Engineer: The target is dynein light chain roadblock, from Metazoa: MSEVEETLKRIQSHKGVLGVIVVNQEGIPIRTTMDNATTVQYAGLLHSLTAKTRVTVRDLDPMNELYFLRIRTKKHEIMVAPDKDYLLIVVQNPSSNS

The starting antibody Fv, numbered sequentially along each chain: VH: QVQLVQSGAEVKKPGSSVKVSCKASGYTFRKAATHWVRQAPGQGLEWMGVIRPRLDTTDYNQRFKGRVTITADESTSTAYMELSSLRSEDTAVYYCAREQTGKPGFDYWGQGTLVTVSS VL: DIVMTQTPLSLSVTPGQPASISCRSSRSLTVSDFFNALHWYLQKPGQSPQLLIYKVSERFIGVPDRFSGSGSGTDFTLKISRVEAEDVGVYYCSQDLLPPPTFGQGTKLEIK

Modelled complex:
Amino acid sequence: MSEVEETLKRIQSHKGVLGVIVVNQEGIPIRTTMDNATTVQYAGLLHSLTAKTRVTVRDLDPMNELYFLRIRTKKHEIMVAPDKDYLLIVVQNPSSNS
Amino acid sequence: QVQLVQSGAEVKKPGSSVKVSCKASGYTFRKAATHWVRQAPGQGLEWMGVIRPRLDTTDYNQRFKGRVTITADESTSTAYMELSSLRSEDTAVYYCAREQTGKPGFDYWGQGTLVTVSS
Amino acid sequence: DIVMTQTPLSLSVTPGQPASISCRSSRSLTVSDFFNALHWYLQKPGQSPQLLIYKVSERFIGVPDRFSGSGSGTDFTLKISRVEAEDVGVYYCSQDLLPPPTFGQGTKLEIK
């Protein structure tokens, strides 16, 4: 857990980061900087999407692997990346701040 | 010294609208969510919605669909809740409440604003 | 919506005696050891609600240690080890796991 806490702190310090969620391999959120309802919703949906995306990448090229997933929406950009034994979800501004 | 100060009591007629203000002090307004919760006389607590300035999101209880609008003015650290098409059952005390990012729970509440809807 | 059911709805206690309030949710509120969506509030007569306990068992700043929370899954308990006159009011449990956040019906605590 100390490595997870250190990573969370480092990412939260970046400009434009609105929230960080750490999810274990089973899709269970274990750390968050966001509200509970947002955390549970994001963790479940993005863990499921990431799992399917990994399958897609492997089906396109069996020698490849998913490094991260970036989703840009009207309001936010969402980054999803494995970090050791955890899945890291970062919610951030889609553009440079004011 | 966190404080949420709400606008005064209002008496309204059915079909009209009310807008309650909630001025925050003692903390960085943008970094916290502001929730609205109401309490009908002698009744329990009912969540109405939330504004999260940092995330630029607003969420509402579907029970109020289309009747509630929550806004904020970051320059004055003030949140607003507007309830339209008022009915007699909307008579209640309306509270604003703070939720800190990453610390769940409504840790500080305004003093409440009584809204009475009568013909 | 997640339904929160409190028992009892009214409680009359002799000063100095313990009190216990139960809260049951219509679905599990415990996601992990670090992520619990159950909170307790006290509304004293004529006042706004105040946070007592968050995340099942964490006392909010300034809350006396005679207040304790416990439970997991769907069953939660607030205990007051020695009730004092200032503890009079209505106690609410709440959940913020899924929108909308919801509250129990309240438990009114009175002094005998």

Analyst: All structures and binding outcomes here are computed predictions, not measurements.

Engineer: The first round is heavy F106->L/light F35->I. F106 has no lasting target contact, while F35, in CDR-L1, lies against target P29, T32, N36, T39 and V40. What happens?

Analyst: Predicted affinity increases greatly, and this becomes the reference. L106 also makes no lasting contact, I35 keeps only P29, and light F34 gains target I30. A smaller side chain may let the loop settle, though either edit could be responsible.

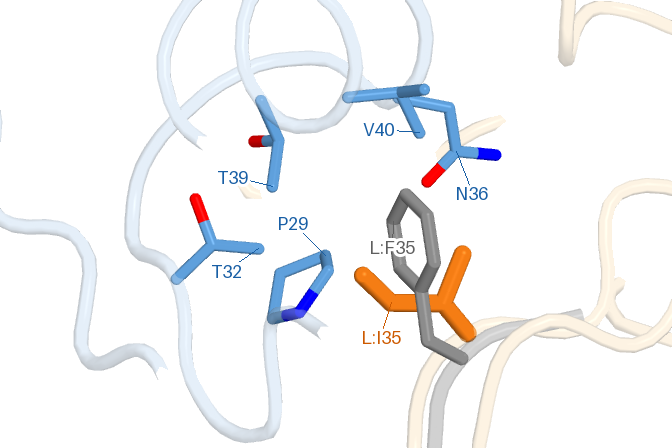
Light F35->I near target P29, T32 and N36, with the old side chain gray, the new orange and the target blue. The close-ups each come from a single predicted structure, whose polar contacts are dashed; the text counts only contacts that most of the models share.

Engineer: What about heavy T101->N/light I35->F? T101, in CDR-H3, grazes target T33, and I35 rests on P29.

Analyst: The pair is predicted to be deleterious. N101 only brushes target L18, T33 and M34. F35 adds T32, but light S32 loses its hydrogen bond to the P29 backbone and light F34 loses I30. The ring may displace its neighbors.

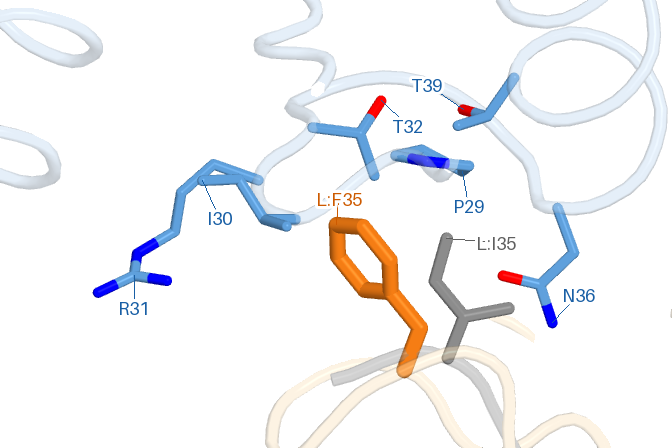
Light I35->F beside target P29, I30, R31 and T32.

Engineer: And heavy D56->Q/light I35->G? D56, in CDR-H2, has a backbone hydrogen bond with target K75, and I35 sits on P29.

Analyst: Predicted affinity decreases sharply, with no reliable binding arrangement. Stripping the side chain from P29 or removing a negative charge near K75 could each contribute.

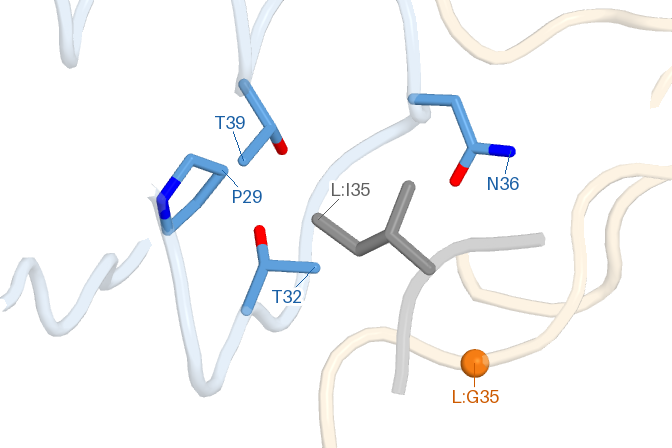
Light I35->G near target P29, T32, N36 and T39.

Engineer: Next is heavy R52->K/light V31->L. R52, in CDR-H2, forms a salt bridge with target D35, and V31 leans on P29.

Analyst: That is predicted to be neutral, so the reference stays. K52 keeps the bridge and hydrogen-bonds to target T38, while L31 only skims I28, P29 and V40. Either positive side chain seems to serve, although the edits might offset each other.

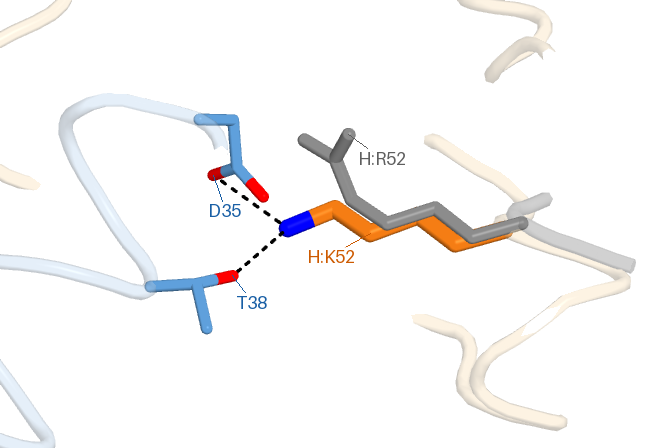
Heavy R52->K beside target D35 and T38.

Engineer: Heavy R54 hydrogen-bonds to the backbone of target V17 and lies against L18. How does R54->L fare?

Analyst: Predicted affinity is essentially unchanged, and the edit is not kept. Leucine loses the bond but still covers L18, suggesting that nonpolar contact matters more here than charge.

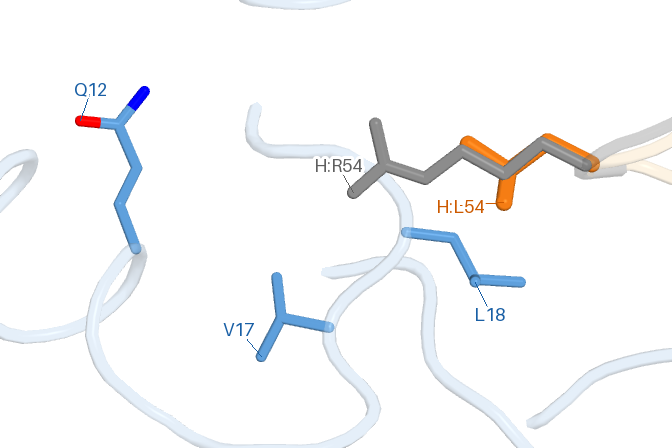
Heavy R54->L near target Q12, V17 and L18.

Engineer: Both old residues in light V31->I/I35->F touch target P29. What follows?

Analyst: The variant is inferior by the score. Both keep P29, and F35 also reaches target T32 and N36. Restoring phenylalanine has again accompanied a decline, hinting that isoleucine fits better, though it is never changed alone.

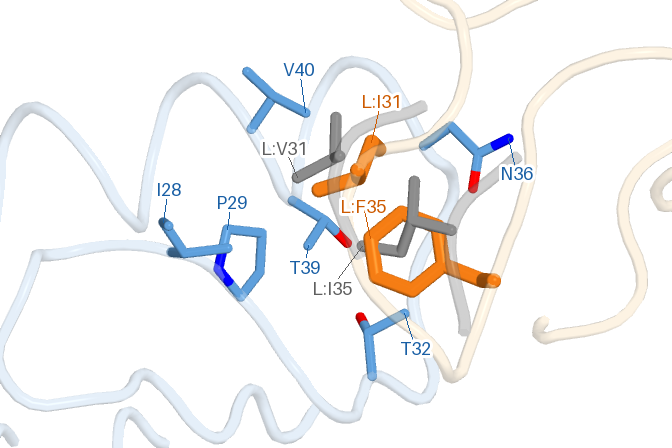
Light V31->I/I35->F near target P29, T32 and N36.

Engineer: Consider light F34->L/L97->G. F34 lies against target I30 and R31; L97, in CDR-L3, brushes target N36, A37 and V40.

Analyst: Predicted affinity decreases. L34 keeps both partners and adds T32, but G97 no longer reaches A37. Heavy R54 loses its bond to V17, and heavy E99 comes near target D35. That repulsion or the lost bulk may explain it.

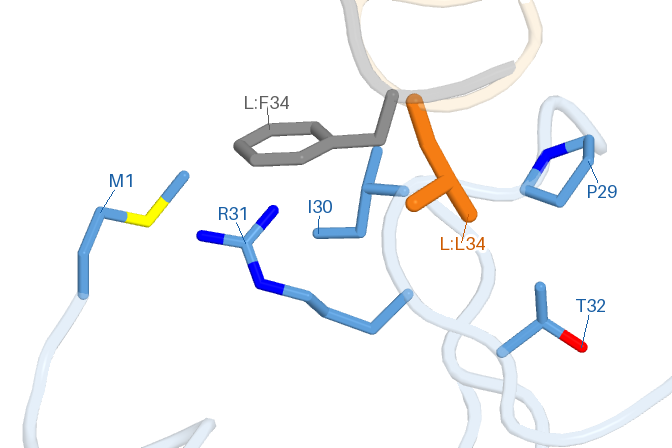
Light F34->L beside target I30, R31 and T32.

Engineer: And heavy G102->E/light D96->E? G102 grazes target T33, while D96 nestles against target N36 and hydrogen-bonds to it.

Analyst: These are predicted to be deleterious. E102 finds no stable partner, and E96 has only a backbone hydrogen bond with N36. Glutamate may be too long at 96, or position 102 may need glycine's flexibility.

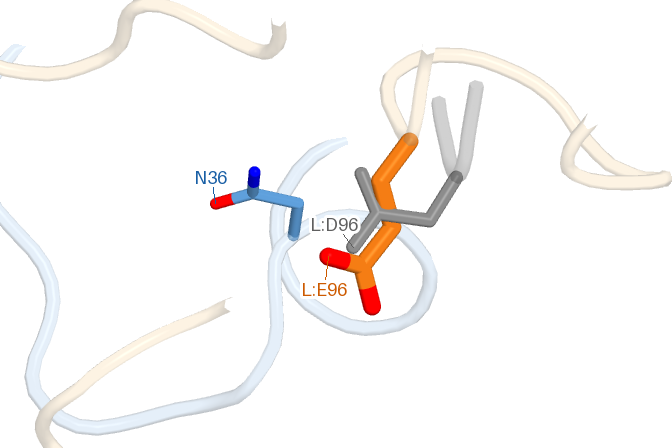
Light D96->E beside target N36.

Engineer: What does heavy R52->N do, at the salt bridge to target D35?

Analyst: It is far inferior by the score, and the complex cannot be placed with confidence. Asparagine is short and uncharged. Since lysine was tolerated, a positive charge that reaches D35 appears essential.

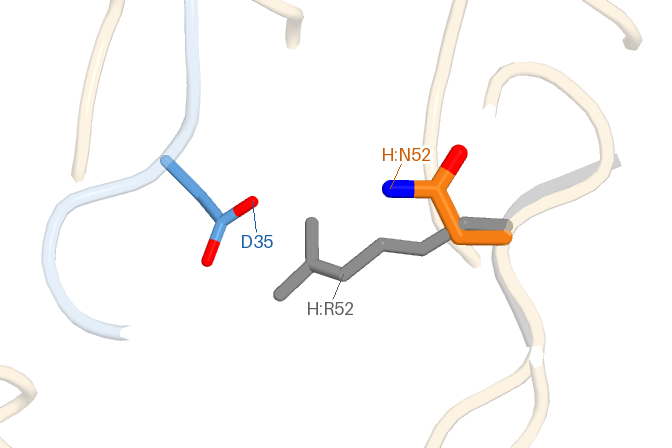
Heavy R52->N near target D35, laid onto the earlier design's pose.

Engineer: Now heavy T101->Q, where threonine only just meets target T33?

Analyst: This is predicted to be beneficial and becomes the reference. Q101 hydrogen-bonds to the backbones of target L18 and T33. Its amide probably spans a gap that threonine and asparagine are too short to cross.

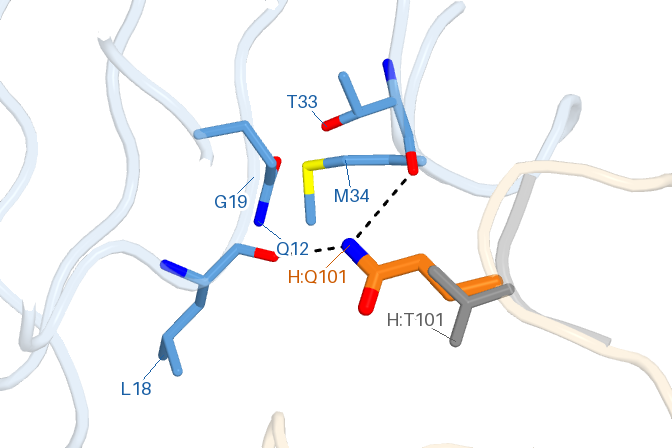
Heavy T101->Q among target L18, G19, T33 and M34.

Engineer: Then light N36->I/L97->V? Both sit at the edge of the target's own N36, and L97 also skims A37 and V40.

Analyst: Predicted affinity decreases steeply. Those faint contacts persist, but light D96 loses its hydrogen bond and packing with target N36, and light F34 loses target M1. The edits may reshape the loops that position D96.

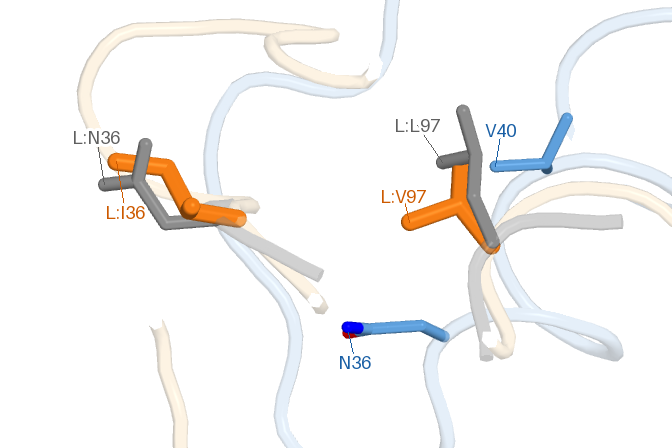
Light N36->I/L97->V near target N36 and V40.

Engineer: What of heavy L55->H/light D96->R? L55 covers target L18 and M34 and has a backbone hydrogen bond with H76; D96 holds target N36.

Analyst: They are predicted to be strongly deleterious, leaving no dependable pose. Histidine brings polarity to a greasy patch, and arginine reverses a charge while adding length. Either could suffice.

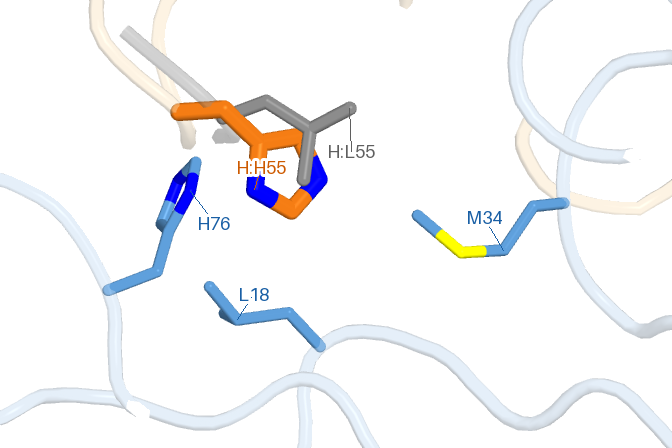
Heavy L55->H near target L18, M34 and H76, laid onto the earlier design's pose.

Engineer: And light F34->D/A37->Q? F34 contacts target M1, I30 and R31, and light A37 grazes target N36.

Analyst: The result is far inferior by the score, with the placement uncertain. Aspartate gives up the ring's broad nonpolar surface, and glutamine may crowd position 37.

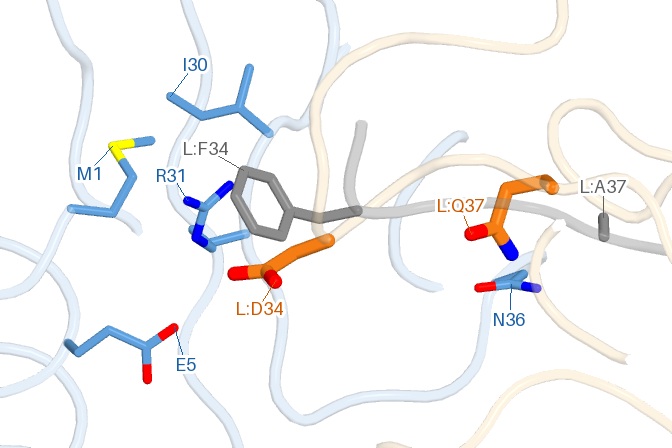
Light F34->D/A37->Q near target M1, I30, R31 and N36.

Engineer: How about heavy R54->E/light D96->Y? R54 meets target V17 and L18, and D96 bonds to target N36.

Analyst: There is a large decrease in predicted affinity, and no trustworthy arrangement emerges. Tyrosine may be too bulky beside N36. Position 54 accepted leucine, but an acid against L18 could also be costly.

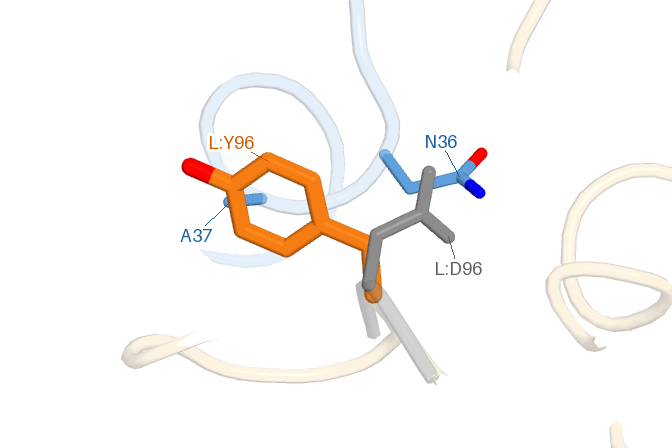
Light D96->Y near target N36 and A37, laid onto the earlier design's pose.

Engineer: Take light A37->G/P99->L. Light A37 brushes target N36, and P99, in CDR-L3, rests on the target's A37.

Analyst: The pair is superior by the score and becomes the reference. Both positions keep their partners. Light I35 gains target I30 and R31, and light L97 closes onto N36, while light F34 lets go of I30. Removing a methyl group and a rigid proline may let the loops fit more snugly; their shares are unknown.

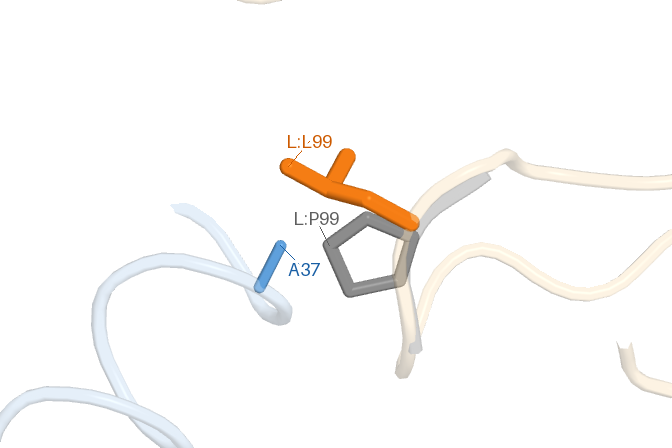
Light P99->L beside target A37.

Engineer: With light L97 now against target N36, what does L97->T do?

Analyst: Predicted affinity decreases. Threonine only grazes target N36, A37 and V40. Leucine's reach seems useful, consistent with the declines when glycine or valine replaced it alongside other edits.

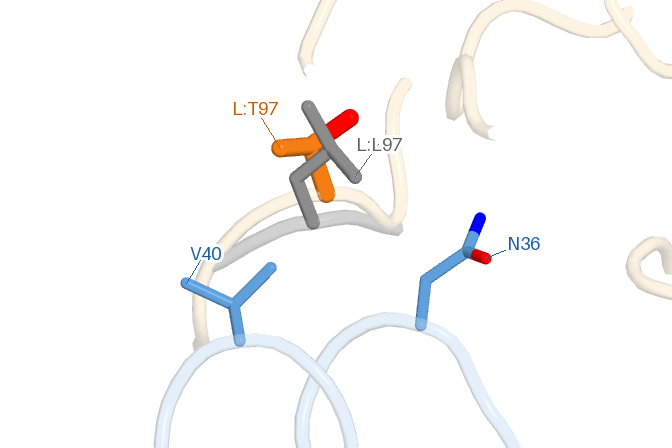
Light L97->T near target N36 and V40.

Engineer: Which design comes out best, and what does this target want?

Analyst: The best carries heavy T101->Q/F106->L and light F35->I/A37->G/P99->L. Its modelled interface is confident, and its predicted affinity is far above the start's: VH: QVQLVQSGAEVKKPGSSVKVSCKASGYTFRKAATHWVRQAPGQGLEWMGVIRPRLDTTDYNQRFKGRVTITADESTSTAYMELSSLRSEDTAVYYCAREQQGKPGLDYWGQGTLVTVSS VL: DIVMTQTPLSLSVTPGQPASISCRSSRSLTVSDFINGLHWYLQKPGQSPQLLIYKVSERFIGVPDRFSGSGSGTDFTLKISRVEAEDVGVYYCSQDLLLPPTFGQGTKLEIK

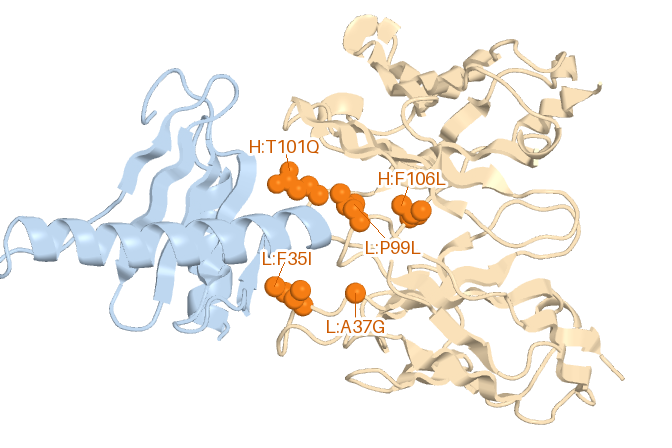
The whole final complex, target pale blue and binder pale orange, with side chains that differ from the start as orange spheres.

On the heavy chain, the predictions favor a long, positive side chain at 52 for target D35, and glutamine at 101 for the backbones of L18 and T33. Position 54 takes arginine or leucine against L18, beside L55, which also covers M34.

On the light chain, they favor leucine at 97 against target N36. From paired edits, and so less certainly, they favor aspartate at 96 for that same asparagine, isoleucine at 35 along target P29 to T32, phenylalanine at 34 on R31, and glycine at 37 with leucine at 99.

They argue against a short, neutral residue at heavy 52 or shrinking light 97. More tentatively, avoid enlarging light 96, putting a ring or glycine at light 35, and placing polar groups at heavy 55 or light 34.